A tyrosine on one helix of a putative Fis-like DNA-binding protein lies amid the site considered here, with nonpolar side chains around it and a loop nearby. A 94-residue minibinder meets this site with its fourth and fifth helices. Nothing here is measured: structures and effects on binding alike are a model's predictions.

Target sequence: MTAESRMLTRDRDIDMPLPSTPDDSGRLCEHVRLAVDQYLRALDGYVANGLYEMVIQEVERPMLEAVLIYCGHNQSKAAQVLGMSRSTLRKKMSQHGLA

Starting binder sequence: SIIEKLVEKFVEAIITGSPESQRRFVEALAKFTGDEELAKKVEEVFSDDKLSSESKGARIVHLMNDAAKNEEQRRLASELFSALAALLAAAASQ

Structure prediction before any mutation:
Amino acid sequence: MTAESRMLTRDRDIDMPLPSTPDDSGRLCEHVRLAVDQYLRALDGYVANGLYEMVIQEVERPMLEAVLIYCGHNQSKAAQVLGMSRSTLRKKMSQHGLA
Amino acid sequence: SIIEKLVEKFVEAIITGSPESQRRFVEALAKFTGDEELAKKVEEVFSDDKLSSESKGARIVHLMNDAAKNEEQRRLASELFSALAALLAAAASQ
Repeated sequence: MTAESRMLTRDRDIDMPLPSTPDDSGRLCEHVRLAVDQYLRALDGYVANGLYEMVIQEVERPMLEAVLIYCGHNQSKAAQVLGMSRSTLRKKMSQHGLA
Repeated sequence: SIIEKLVEKFVEAIITGSPESQRRFVEALAKFTGDEELAKKVEEVFSDDKLSSESKGARIVHLMNDAAKNEEQRRLASELFSALAALLAAAASQ
């Protein structure tokens, strides 16, 4: 296959696990799937462990940051927006170095 | 921050593949973690000429994550993963 054929990977994206380059609308689920799939492919049978927490922490941190900014750093409001207790939010903020 | 600088060194080491950039990352990683065994394993990954840059990156992310001993080290592992994901996504778009 030519380099042009590799650039025309869009037909893979319709029903494939890998997201398309220009046609992917930036869906969160597809970004996560791409990151995990490409990581596992790059490991190519090498040992993998701890993936769940590594990925969850990367999604969790920016979500907490964005909500805290939205709430003017009011933890009670942020906890309500996130749907968790204030104590849970404080624990997660500590884990991410946000408090 | 120290983590941001480590991530920048990691990206440079993967993109350039130069021994100097790889050495800078390994040294910074050893200082940050205090873990000379981890640093040695990462150095061995960089030296393995059978591995692509992508495979080297993924193994290093795994090694950092597996060796992490505290929340700051776990945060580094997650940020290296995120940086690698961006590099792999860019490569796939070619």

Each mutant is made from, and compared with, the best design so far, called the parent.

## Mutant 1: positions 55, 71, 77 and 79

Think of alanine in place of Ser55, aspartate in place of Glu71, histidine in place of Ala77 and leucine in place of Glu79 as a large downgrade to predicted binding. In the parent, Ser55 hydrogen-bonds to the backbone of target Ala42, Glu71 rests against target Gln95, Ala77 grazes target Met54, and Glu79 forms a salt bridge with target Arg61. The mutant cannot be placed reliably. Lost polar contacts may be responsible, but no single edit can be blamed.

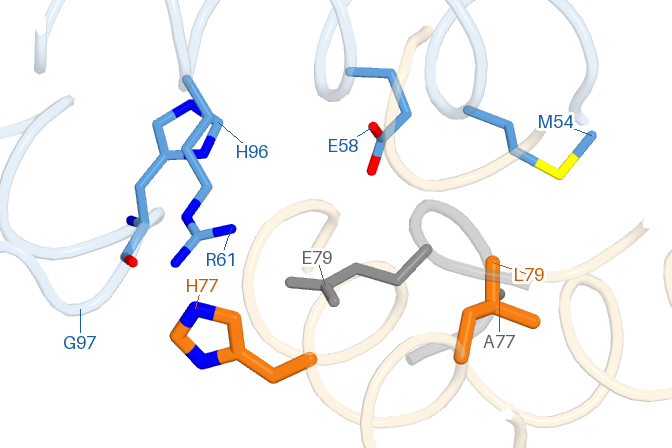
Leucine in place of Glu79 and histidine in place of Ala77, overlaid on the parent's pose, with old side chains gray, new ones orange, and target Met54, Glu58 and Arg61 blue. The close-ups each come from a single predicted structure, whose polar contacts are dashed; the text follows the consensus of the predictions, so the two can differ.

## Mutant 2: positions 58, 81, 85 and 93

Putting isoleucine in place of Ala58, tryptophan in place of Phe81, lysine in place of Ala85 and leucine in place of Ser93 sharply reduces predicted affinity. The parent's Ala58 nestles against target Tyr39, Ala42 and Leu43, its Phe81 against target Ala35, Tyr39, Met54 and Val55, and its Ala85 against target Ala35. Binder Ser93 makes no lasting contact. No dependable complex emerges, perhaps because larger side chains overfill a close fit.

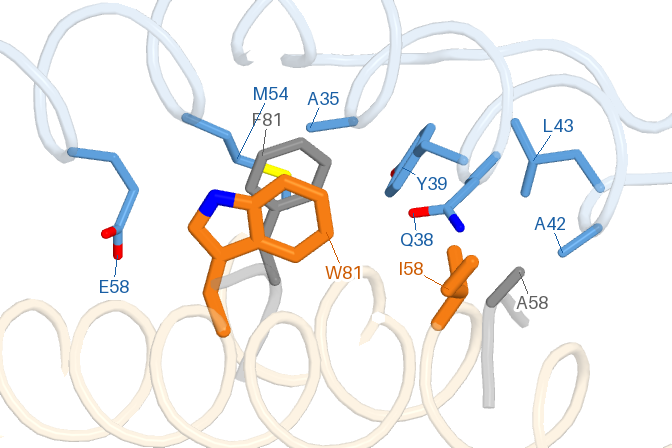
Tryptophan in place of Phe81 and isoleucine in place of Ala58, with target Ala35, Tyr39, Ala42 and Met54.

## Mutant 3: positions 71 and 88

The mutant with methionine in place of Glu71 and serine in place of Leu88 is expected to bind less tightly than the parent. Binder Met71 still touches target Gln95 and adds Gly97. Binder Ser88 stays against target Gln38, but the backbone hydrogen bonds from positions 88 and 89 to that glutamine disappear, and binder Leu84 leaves target Tyr39. This suggests a loosened end of helix 5.

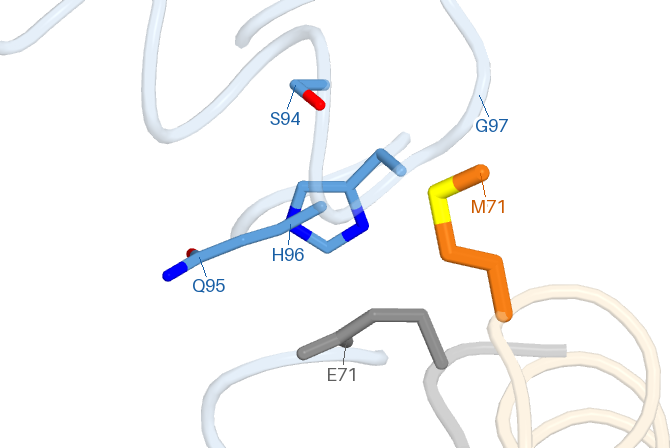
Methionine in place of Glu71, with target Gln95, His96 and Gly97.

## Mutant 4: positions 61, 79, 81 and 92

Given alanine in place of Val61, aspartate in place of Glu79, methionine in place of Phe81 and glutamate in place of Ala92, the model expects greatly diminished binding. The parent's Val61 and Phe81 both cover target Tyr39 and Met54, while its Ala92 only brushes target Gln38. The mutant's placement is uncertain. Thinner nonpolar packing could contribute, as could an acid too short to reach target Arg61.

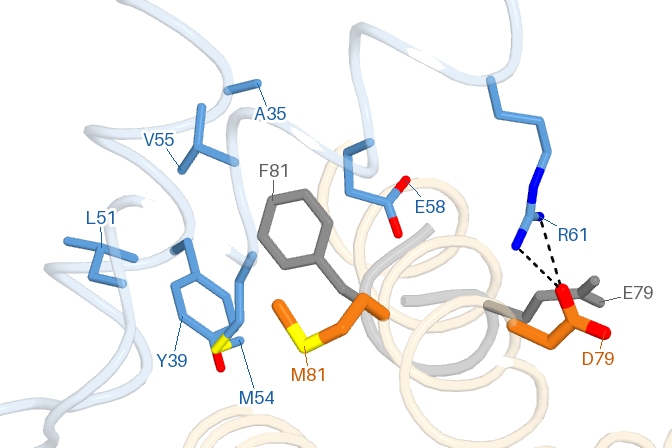
Methionine in place of Phe81 and aspartate in place of Glu79, with target Tyr39, Met54 and Arg61.

## Mutant 5: position 62

Per the model, glutamine in place of His62 severely impairs recognition of the target. The parent's histidine, on helix 4, lies against target loop residues Tyr46 and Val47, and its backbone hydrogen-bonds to target Tyr39. The mutant finds no convincing fit, so in this parent the flat ring may help seat the loop.

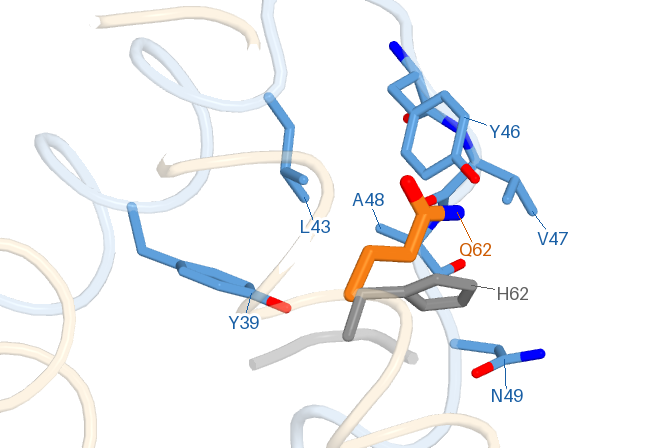
Glutamine in place of His62, overlaid on the parent's pose, with target Tyr39, Tyr46 and Val47.

## Mutant 6: position 78

In silico, glycine in place of Ser78 should raise affinity. The serine, on helix 5, hydrogen-bonds to the backbone of target Met54 and presses on target Glu58; glycine hardly reaches either. Binder Glu79 and Ser82 also lose contacts with Glu58, and binder Asn65 loses its bond to target Asn49. These losses do not explain the gain, though relief of crowding is possible. Gly78 is carried forward.

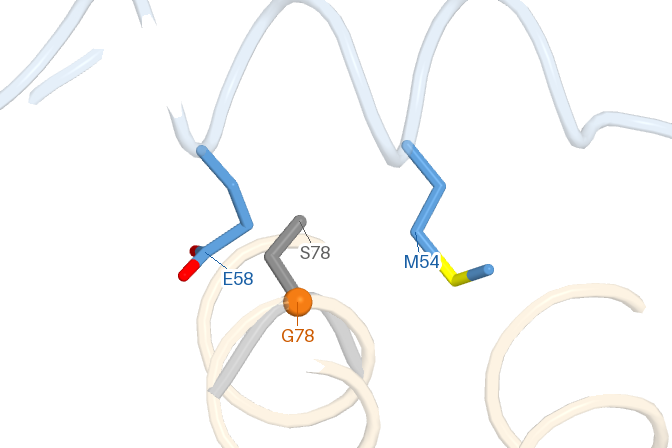
Glycine in place of Ser78, with the old binder overlaid on the new pose beside target Met54 and Glu58.

## Mutant 7: positions 65 and 86

Think of serine in place of Asn65 and glutamine in place of Ala86 as a downgrade to modelled binding. Binder Asn65 hydrogen-bonds to the backbone of target Gly50 and leans on target Met54, whereas the shorter serine only skims them. Position 86 has no steady partner before or after, so lost reach at 65 is the likelier cause.

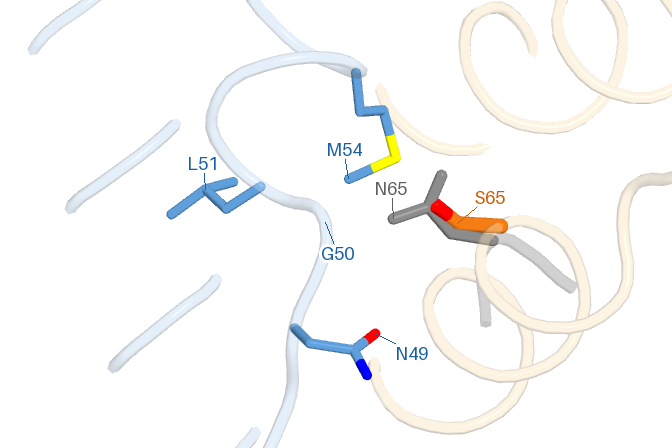
Serine in place of Asn65, with target Asn49, Gly50 and Met54.

## Mutant 8: positions 79 and 81

Putting histidine in place of Glu79 and isoleucine in place of Phe81 greatly reduces computed affinity. The edits remove an acid near target Glu58, but also its salt bridge to target Arg61 and the aromatic ring against target Tyr39 and Met54. No trustworthy structure results. Branched isoleucine may fill the ring's space poorly, though the two effects cannot be separated.

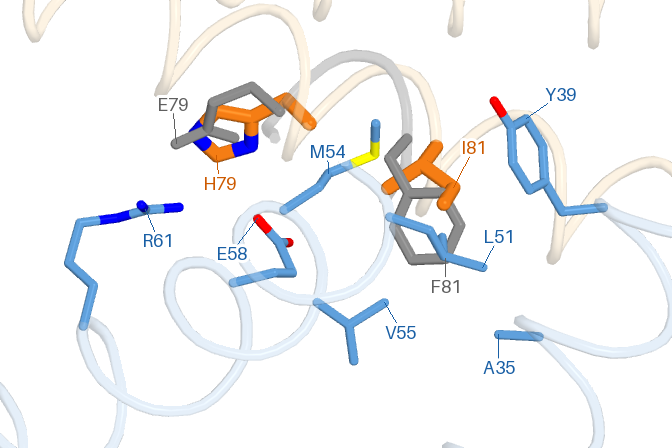
Isoleucine in place of Phe81 and histidine in place of Glu79, with target Tyr39, Met54, Glu58 and Arg61.

## Mutant 9: positions 88 and 89

The mutant with glutamine in place of Leu88 and histidine in place of Ala89 is predicted to bind about as tightly as the parent. Both positions give up backbone hydrogen bonds to target Gln38, but binder Gln88 still lies against it, and His89 grazes target Leu34. Those bonds appear dispensable here. The parent is retained.

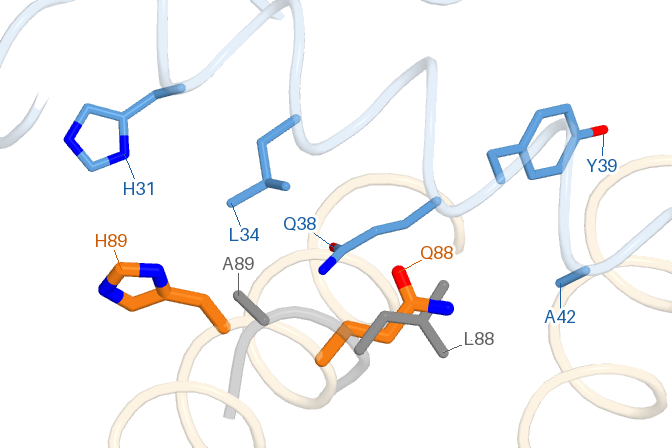
Glutamine in place of Leu88 and histidine in place of Ala89, with target Leu34 and Gln38.

## Mutant 10: positions 55 and 62

Given threonine in place of Ser55 and glutamine in place of His62, the model expects improved binding. Binder Thr55 keeps the hydrogen bond to the backbone of target Ala42. Where this parent's His62 touches only target Tyr46, Gln62 also meets target Ala48 and hydrogen-bonds to Tyr39 and the Asn49 backbone. Binder Arg59 gains bonds to the backbone of target Leu43 and Asp44, and binder Asn65 regains target Asn49, although binder Asp66 lets go of it.

Both edits are carried forward. The same glutamine fares badly in mutant 5, so it apparently needs Thr55, Gly78 or both.

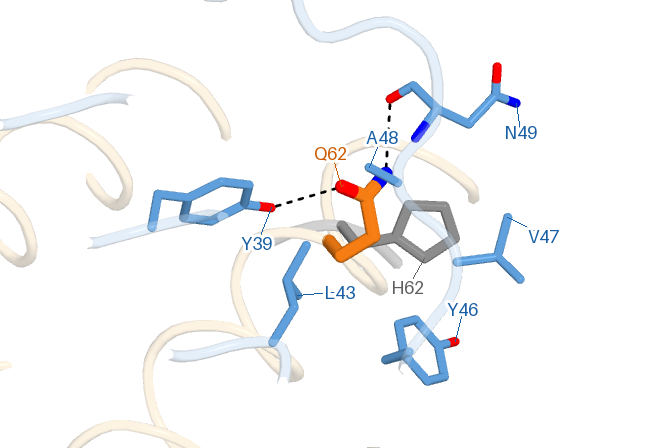
Glutamine in place of His62, with target Tyr39, Tyr46, Ala48 and Asn49.

## Mutant 11: position 88

Per the model, alanine in place of Leu88 badly impairs recognition. The leucine rests on target Gln38, and without it the binder has no settled position. This parent may rely on that contact to hold the end of helix 5, although it hardly accounts for so large a drop.

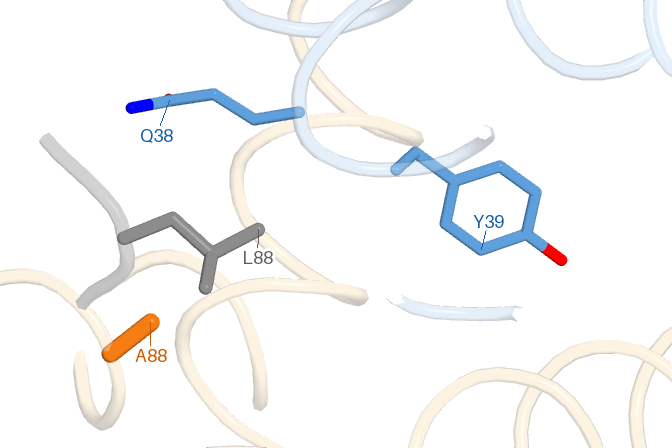
Alanine in place of Leu88, overlaid on the parent's pose, with target Gln38 and Tyr39.

## Mutant 12: positions 58 and 81

In silico, arginine in place of Ala58 and methionine in place of Phe81 should lower affinity steeply. Both original residues contact target Tyr39 and its nonpolar neighbours. No reliable complex is obtained. Arginine plausibly brings too much bulk and charge, while flexible methionine may not reproduce the ring's broad face.

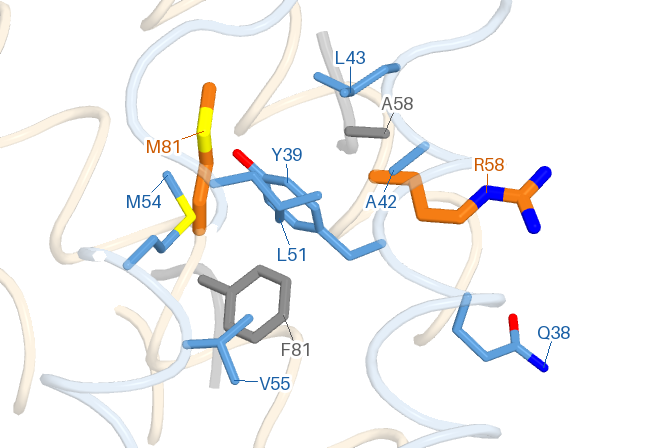
Methionine in place of Phe81 and arginine in place of Ala58, with target Tyr39, Ala42, Leu43 and Met54.

## Mutant 13: position 59

Think of lysine in place of Arg59 as a major downgrade to predicted binding. The arginine lies on target Tyr46 and hydrogen-bonds to the backbone of target Leu43 and Asp44. Lysine keeps the charge, yet yields no clear binding mode. What matters is probably arginine's flat guanidinium group, which can span neighbouring carbonyls.

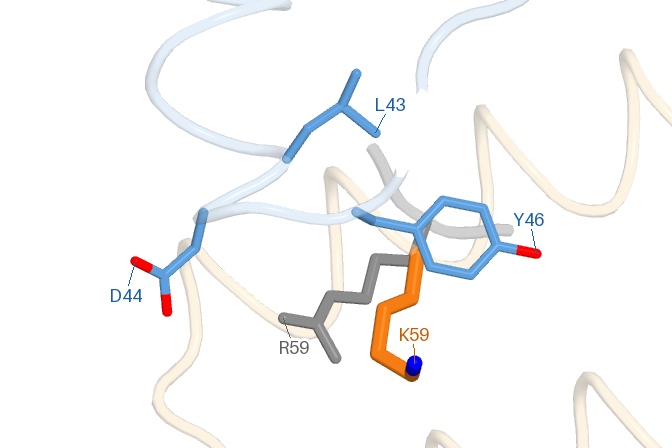
Lysine in place of Arg59, overlaid on the parent's pose, with target Leu43, Asp44 and Tyr46.

## Mutant 14: positions 53, 74, 84 and 88

Putting alanine in place of Ser53, lysine in place of Arg74, histidine in place of Leu84 and alanine in place of Leu88 enhances predicted affinity. Positions 53 and 74 make no lasting target contact in either form. Binder Leu84 touches target Tyr39, whereas His84 lies against target Gln38 and hydrogen-bonds to it. Binder Ala88 still reaches Gln38, and binder Glu54 and Phe81 pick up target Ala42 and Ala35, respectively.

The histidine's bond may offset the trimming that is so costly in mutant 11, but no mutant isolates it. All four edits are carried forward.

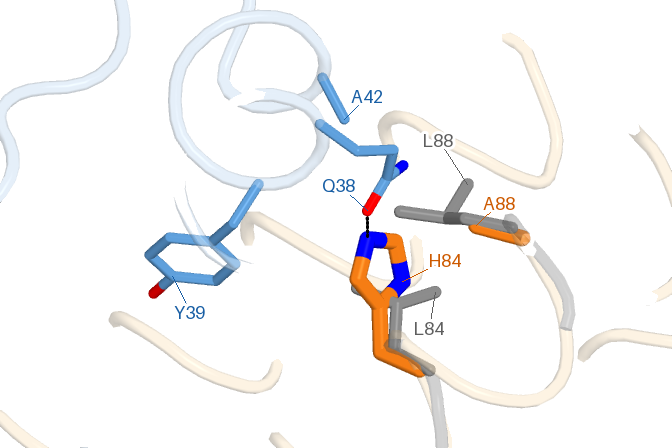
Histidine in place of Leu84 and alanine in place of Leu88, with target Gln38, Tyr39 and Ala42.

## Mutant 15: positions 75 and 85

The mutant with phenylalanine in place of Arg75 and serine in place of Ala85 is expected to bind less tightly than the parent. Phenylalanine keeps the contact with target Arg61 while removing a like charge. However, binder Ser85 scarcely touches target Ala35, where alanine fits closely, and binder Asn65 loses its bond to target Gly50. These losses may outweigh any electrostatic relief.

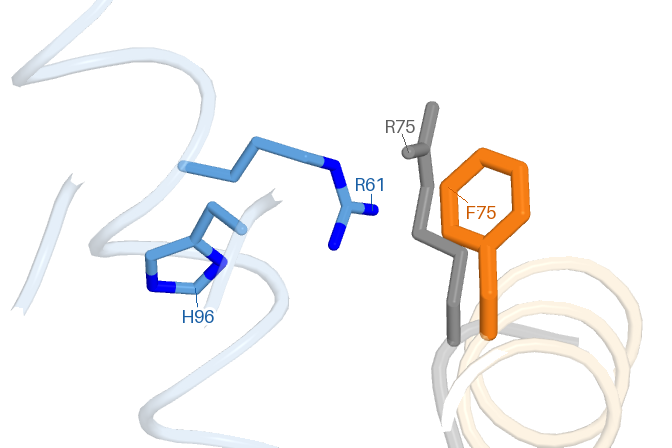
Phenylalanine in place of Arg75, with target Arg61 and His96.

## Mutant 16: positions 78 and 79

Given leucine in place of Gly78 and leucine in place of Glu79, the model expects much diminished binding. Binder Leu78 presses on target Met54 and Gln57, while Leu79 forfeits the salt bridge to target Arg61. The binder shifts, breaking the bonds from its Gln62 backbone to target Tyr39 and from its Asn65 to target Gly50. Added bulk, lost charge or both may displace it.

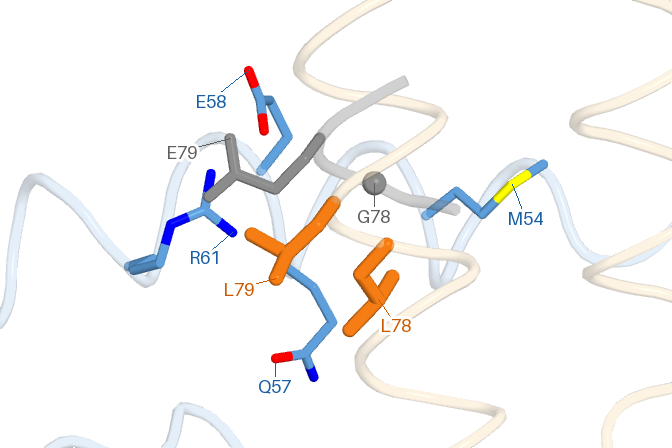
Leucine in place of both Gly78 and Glu79, with target Met54, Gln57, Glu58 and Arg61.

## What the target wants

The best design is mutant 14, predicted to bind far better than the start. It carries the edits to Ala53, Thr55, Gln62, Lys74, Gly78, His84 and Ala88.

Final binder sequence: SIIEKLVEKFVEAIITGSPESQRRFVEALAKFTGDEELAKKVEEVFSDDKLSAETKGARIVQLMNDAAKNEEQKRLAGELFSAHAALAAAAASQ

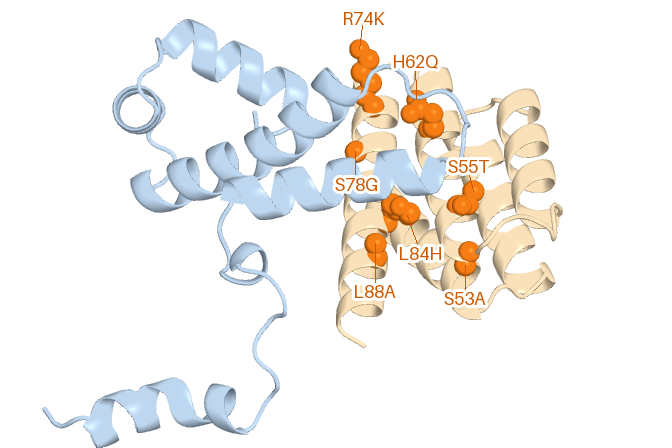
The final complex, with the target pale blue, the binder pale orange and side chains that differ from the start as orange spheres.

The predictions favor a closely fitted nonpolar core around target Tyr39, Met54 and Ala35: small alanines at binder positions 58 and 85, valine at 61 and phenylalanine at 81. Every mutant altering this core fares worse, though always with several edits at once.

On helix 4, they favor side chains that hydrogen-bond to the target's backbone: a hydroxyl at 55, arginine at 59, asparagine at 65 and, alongside Thr55 and Gly78, glutamine at 62. On helix 5, they favor glycine at 78, glutamate at 79 facing target Arg61, and histidine at 84 facing target Gln38.

They disfavor added bulk or charge in the core, lysine at 59, a shortened side chain at 65, and alanine at 88 unless other edits support the contact with target Gln38.